Student: The target is a bacterial plasmid stabilization protein, and the site is a largely helical face beside a strand. The binder is a nanobody, with each chain numbered sequentially.

Target: MKSIRFLSIASQELIDAATYYDEQAQGLGEKFLNRVQSAVAQLEVQPEVWPLINSNIHRMLIRQFPFALLYRIEENEVIVLAVMHLKREPKYWVNRCQ

Starting nanobody: EVQLVESGGGLVQAGGSLRLSCAASGSDFEFILSRWYRQAPGKQRELVASILSNGKTYYVDSVKGRFTISRDNAENTLYLQMNSLKPEDTAVYYCWDFLLSGRLGDYWGQGTQVTVSS

This is the structural model for those sequences.
Amino acid sequence: MKSIRFLSIASQELIDAATYYDEQAQGLGEKFLNRVQSAVAQLEVQPEVWPLINSNIHRMLIRQFPFALLYRIEENEVIVLAVMHLKREPKYWVNRCQ
Amino acid sequence: EVQLVESGGGLVQAGGSLRLSCAASGSDFEFILSRWYRQAPGKQRELVASILSNGKTYYVDSVKGRFTISRDNAENTLYLQMNSLKPEDTAVYYCWDFLLSGRLGDYWGQGTQVTVSS
């Protein structure tokens, strides 16, 4: 299993999304976090199975929410670059690939 | 590994006050959503209060105006201030945190007993 690390800005995106959903309906933020937690658990086991969107960045859709995890696989870890709303500008995250 | 440890429970007379604390061990984690739950004998565990990382709070109706949830991020400690306690508040109180510590996950404390006598 590989460890999963979120960039600081991706962590902030996760927190912002959870906050937004909980403001929409009580408990909805927790539902969102549970779906992300399930996604992260799958990345720990088989990060290679989700589609590449360029030469080295993968995209994994979050079930039942319009979000995706964008991530890079490294030797000892998976780095989550973004928790991206699917309607956001498609390339807003590209400066995080360094 | 993150551990949550509750304290501050005990026996108190009706109308009294208690402050529960939930200390999170470790470092390099971010709190996302924190909650207090309680479970009275023979009943299901129920939500009492929640606080989001942005400070927004929620309370169940039965404790509104009497209980206050708060968090001290410098001390990594979640609090529940319980005022005007009633016998029906008697329960084991549990803290719960959804947090990011290299991985995303939720954690439970072991519980602290609160007993309110009439």

Tutor: All structures and effects here come from computation, not experiment. Initially, binder Ile32, Phe98, Leu100 and Leu104 cover a hydrophobic patch including target Phe6, Leu14, Ile15 and Leu33, while binder Arg35 pairs with target Glu30.

Student: Give me a call on Tyr58→His in the binder's CDR2: keep, cut, or indifferent?

Tutor: Indifferent; predicted binding is flat. Both rings rest against target Gln26. Histidine adds a hydrogen bond to it without evident benefit, so the parent sequence stays.

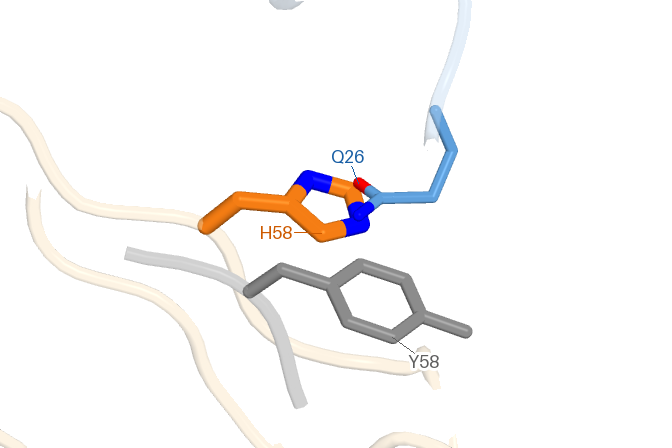
Tyr58→His beside target Gln26, with the old side chain gray, the new one orange and target residues blue. These views use one predicted model apiece and draw its polar contacts as dashes; the text goes by what most predictions agree on, which may be fewer bonds.

Student: After Lys56→Thr/Phe98→Leu/Gly105→Lys, how well does this binder bind?

Tutor: Less well, the prediction says. In the parent sequence, Lys56 meets target Glu23, Phe98 covers target Leu33 and Asn34, and Gly105 grazes target Gln37. The variant cannot be placed reliably. Losing the aromatic ring may matter, but it is not tested alone.

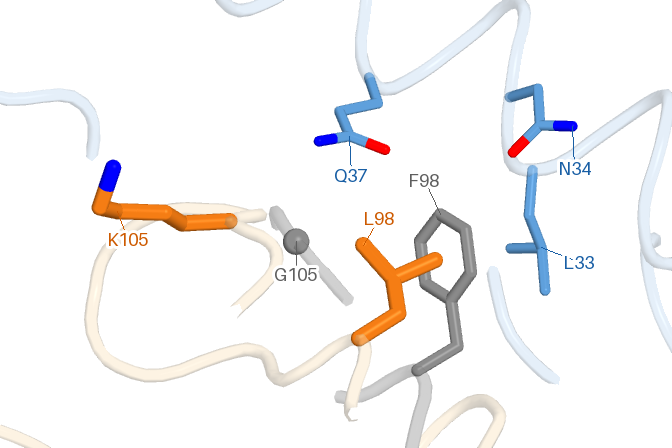
Phe98→Leu and Gly105→Lys with target Leu33, Asn34 and Gln37.

Student: Categorise Asn54→Tyr/Lys56→Asn/Tyr58→Gln: affinity-enhancing, affinity-reducing, or affinity-neutral.

Tutor: Affinity-reducing, as modelled. The original CDR2 residues lie along target Thr19, Glu23 and Gln26, with Asn54 only just in reach. No dependable arrangement emerges afterwards, so contacts cannot identify the culprit.

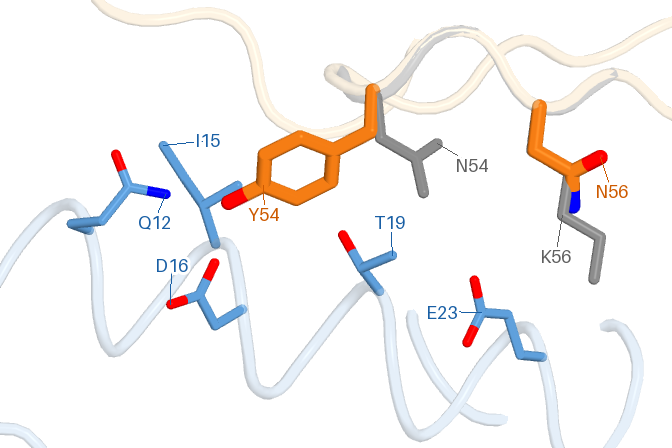
Asn54→Tyr and Lys56→Asn laid onto the parent pose, near target Gln12, Ile15, Asp16, Thr19 and Glu23.

Student: Keep or cut Phe98→Glu, or is it indifferent?

Tutor: Cut; predicted binding worsens greatly. The ring over target Leu33 and Asn34 is gone, and the docking becomes uncertain. Burying a carboxylate against leucine probably costs hydration with little in return.

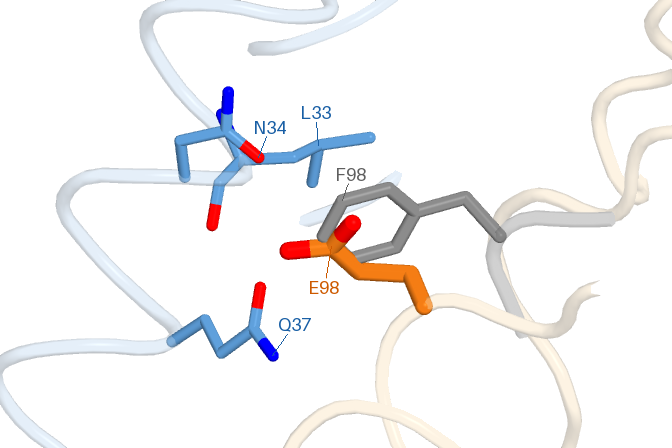
Phe98→Glu with target Leu33, Asn34 and Gln37.

Student: How well does it bind after Leu52→Val/Tyr58→Val?

Tutor: Less well than before, by prediction. Binder Leu52 lies against target Thr19 and Asp22, and Tyr58 against target Gln26. The shorter valines may not reach, though their placement is unresolved.

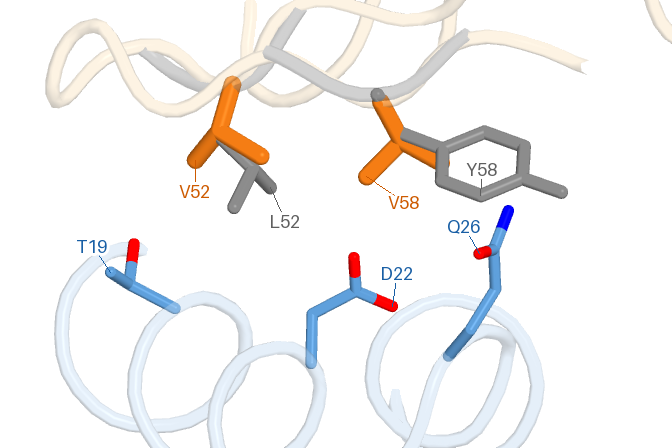
Leu52→Val/Tyr58→Val laid onto the parent pose, with target Thr19, Asp22 and Gln26.

Student: How would you categorise Arg35→His?

Tutor: Strongly affinity-reducing in the model. Arginine forms a salt bridge with target Glu30, whereas the variant finds no convincing fit. Histidine is shorter and mostly uncharged, so it probably cannot sustain that pairing.

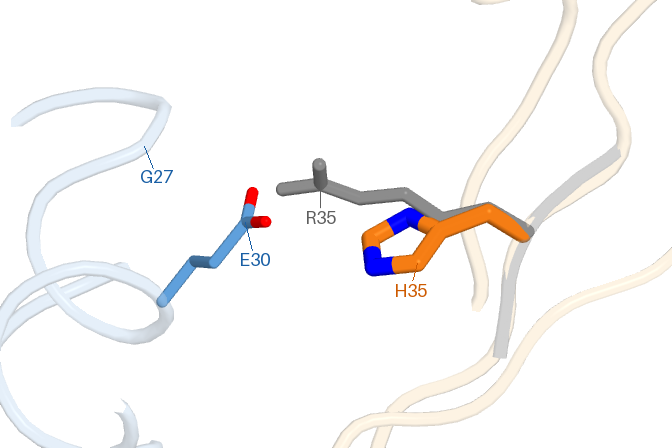
Arg35→His laid onto the parent pose, with target Gly27 and Glu30.

Student: What is your call on Leu104→Ala?

Tutor: Keep; predicted binding improves, and this becomes the parent sequence. Leucine touches target Leu14, Leu33, Val36 and Gln37 on the helices. With alanine the nanobody shifts, and this CDR3 position settles against target Ile4 and Phe6, making a backbone-to-backbone hydrogen bond with Ile4. The small side chain plausibly lets the loop approach the strand. Some CDR2 contacts go, but binder Arg35 and Ser50 gain hydrogen bonds to target Asn34 and Glu30, respectively.

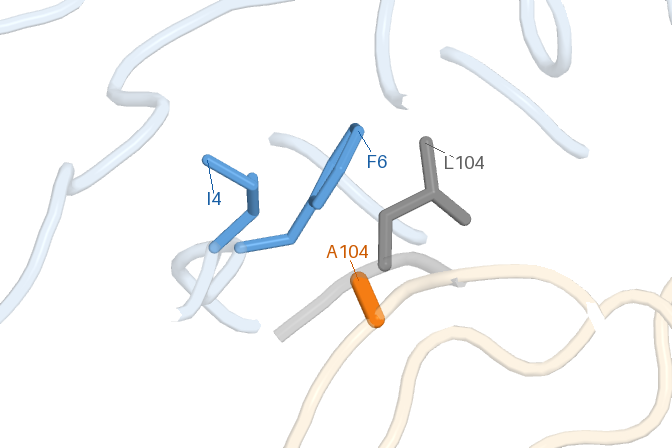
Leu104→Ala with target Ile4 and Phe6, the old binder laid onto the new pose.

Student: After Leu33→Pro/Arg103→Gly/Ala104→Asn, how well does it bind?

Tutor: Far less well, as computed. The nanobody sits differently, and its position 33 loses target Glu30 and Leu33. Arg103's contact with target Ser3 and salt bridge to Glu44 give way to a glycine skimming target Gln37. Asn104 leaves the strand and merely brushes target Glu44. With several anchors lost together, blame cannot be divided.

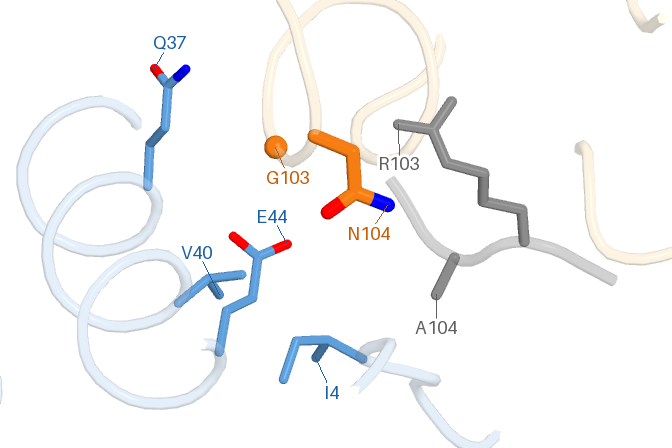
Arg103→Gly and Ala104→Asn with target Ile4, Gln37, Val40 and Glu44, the old binder laid onto the new pose.

Student: Which category fits Leu100→Phe/Gly102→Asp?

Tutor: Predicted to be sharply affinity-reducing. Leu100 nestles among target Phe6, Ser11 and Leu14, while Gly102 lightly touches target Ile4 and Arg5. The variant has no trustworthy placement; either larger residue might crowd the loop.

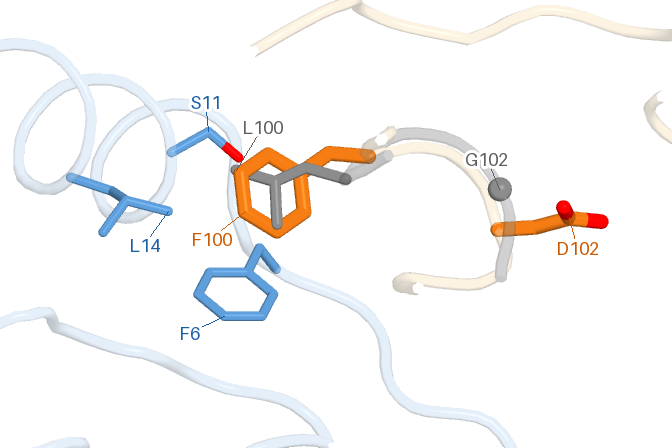
Leu100→Phe/Gly102→Asp with target Phe6, Ser11 and Leu14.

Student: Keep, cut, or indifferent for Leu100→Trp/Gly102→Phe?

Tutor: Cut; modelled binding falls steeply. Tryptophan loses leucine's hold on target Phe6, Ser11 and Leu14, and Phe102 only grazes target Ser3 and Ile4. The nanobody shifts, bringing its Phe98 onto target Phe6 but pulling its Ile32 off target Leu33.

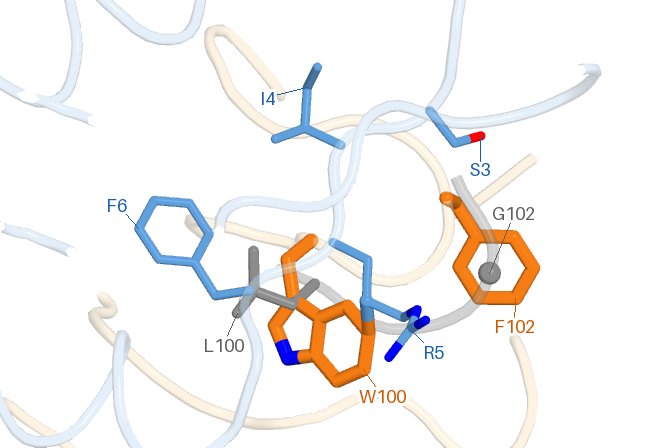
Leu100→Trp/Gly102→Phe with target Ser3, Ile4, Arg5 and Phe6, the old binder laid onto the new pose.

Student: How well does it bind with Leu100→Trp alone?

Tutor: Much less well, the model says. No reliable pose remains, and this time tryptophan alone is responsible. The space leucine fills beside target Phe6, Ser11 and Leu14 seems too tight for a large ring, which also fits the phenylalanine variant.

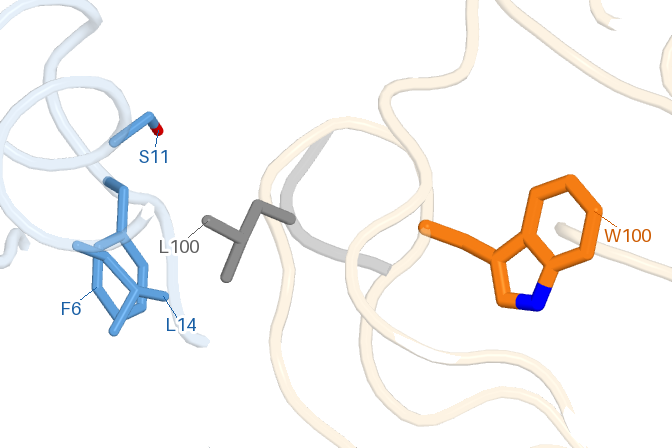
Leu100→Trp laid onto the parent pose, with target Phe6, Ser11 and Leu14.

Student: Categorise Tyr58→Asn/Leu100→Ile.

Tutor: Affinity-enhancing by prediction, so both join the parent sequence. Tyr58 by now hardly reaches target Glu30, whereas asparagine hydrogen-bonds to target Gln26. Ile100 retains target Ser11 and Leu14, trades Phe6 for Ile15, and adds a backbone hydrogen bond to Ser11. Changing shape without adding bulk may suit this spot, but either substitution could supply the gain.

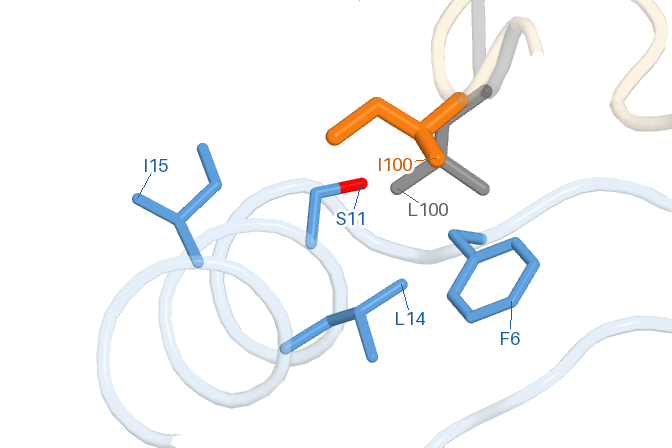
Leu100→Ile with target Phe6, Ser11, Leu14 and Ile15.

Student: Your call on Leu52→Arg/Thr57→Ser/Gly105→Asn?

Tutor: Cut; expected binding is much weaker. Leu52 leans on target Asp22, while Thr57 and Gly105 scarcely meet target Gln26 and Val40. Arginine might seem a natural partner for aspartate, but the variant's geometry is too uncertain to explain the loss.

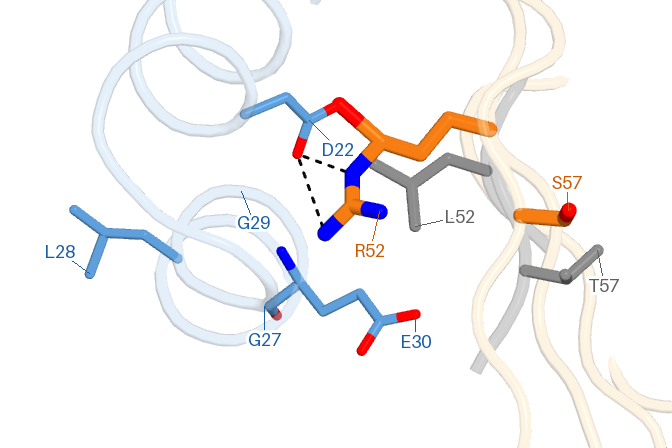
Leu52→Arg and Thr57→Ser with target Asp22, Gly27, Leu28, Gly29 and Glu30.

Student: After Glu30→Met/Asn58→Arg/Phe98→Leu in the binder, how well does it bind?

Tutor: Far less well, in the prediction. Yet Met30 rests on target Ser11 and Ile15, where glutamate only brushed Ile15, and Arg58 exchanges the hydrogen bond to target Gln26 for a salt bridge with Asp22. Position 98 keeps target Gln37 but moves from Val36 to Leu33. These contacts do not explain the drop, though each variant so far that replaces Phe98 fares worse.

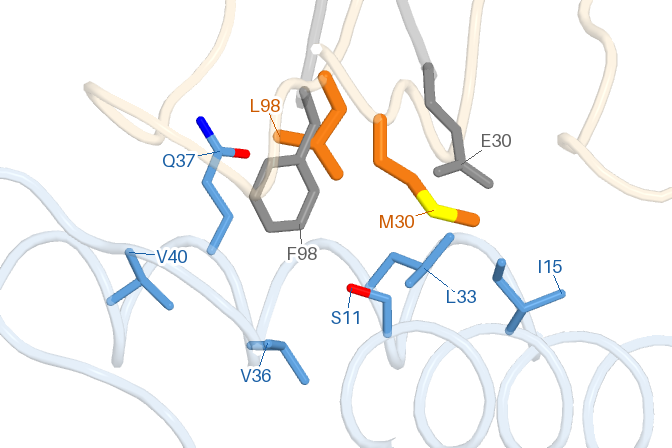
Glu30→Met and Phe98→Leu with target Ser11, Ile15, Leu33, Val36, Gln37 and Val40.

Student: Is Ser50→Arg/Arg103→Lys enhancing, reducing, or neutral?

Tutor: It greatly reduces computed affinity. Arg50 pairs with target Asp22 in place of serine's hydrogen bond to target Glu30. Lys103 loses target Ser3 and the Glu44 salt bridge, just skimming Ile4. The nanobody shifts, and its Ile32 leaves target Leu14 and Leu33. A new ion pair apparently cannot repay those losses.

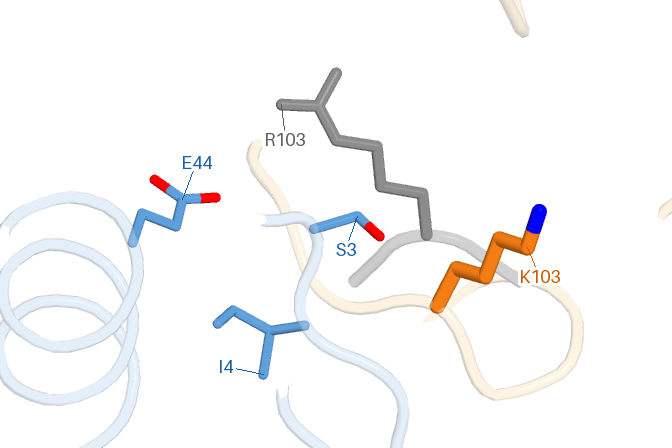
Arg103→Lys with target Ser3, Ile4 and Glu44.

Student: Give me a call on Ser53→Val/Ser101→Gly/Gly105→Arg.

Tutor: Keep; predicted binding improves, and all three enter the parent sequence. Ser53 has no stable partner, but valine reaches target Ile15, plausibly extending the hydrophobic contact. Position 101 stays unengaged. Arg105, like glycine, only grazes target Val40, though it also nears Glu44, where its charge could help. Binder Ile100 loses its hydrogen bond and its contact with target Ile15. No substitution can be credited alone.

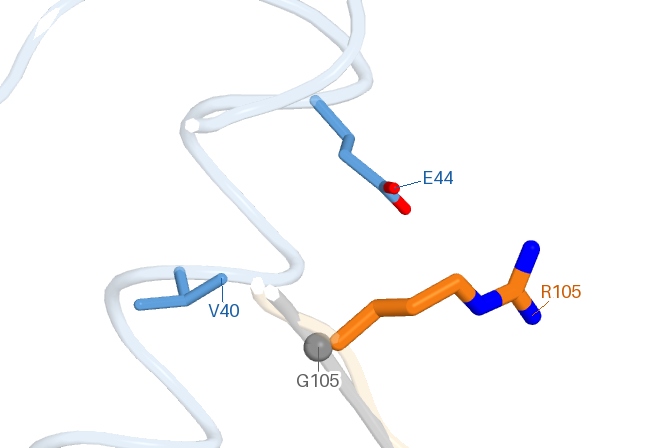
Gly105→Arg with target Val40 and Glu44.

Student: Which design comes out best overall?

Tutor: The one carrying Ser53→Val/Tyr58→Asn/Leu100→Ile/Ser101→Gly/Leu104→Ala/Gly105→Arg. It is predicted to bind far better than the start, with a confidently modelled interface.

Final nanobody: EVQLVESGGGLVQAGGSLRLSCAASGSDFEFILSRWYRQAPGKQRELVASILVNGKTNYVDSVKGRFTISRDNAENTLYLQMNSLKPEDTAVYYCWDFLIGGRARDYWGQGTQVTVSS

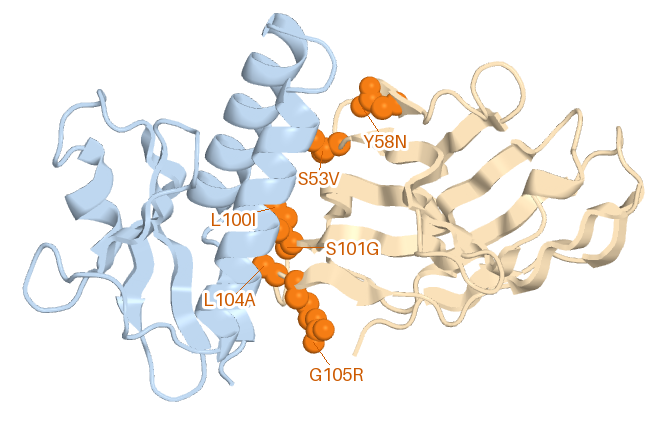
The final complex, with the target pale blue, the binder pale orange and side chains that differ from the start as orange spheres.

Student: What does this target want from a binder?

Tutor: The predictions favor a hydrophobic centre on the helices: binder Ile32, Leu33 and Leu52 around target Leu33, Val53 on target Ile15, and aromatic Phe98 over target Val36, Gln37 and Val40. Around it they favor polar partners for the target's acids: binder Arg35, Ser50 and Asn58 for Glu30, binder Asn54 and Lys56 for Asp22, and binder Arg103 for Glu44.

In CDR3, they favor a medium aliphatic residue at 100 and a small one, alanine, at 104, whose backbone pairs with target Ile4. They argue against tryptophan at 100, glutamate at 98 and histidine at 35. Less certainly, because the evidence comes from combined substitutions, avoid enlarging Gly102 or replacing Leu52 or Arg103.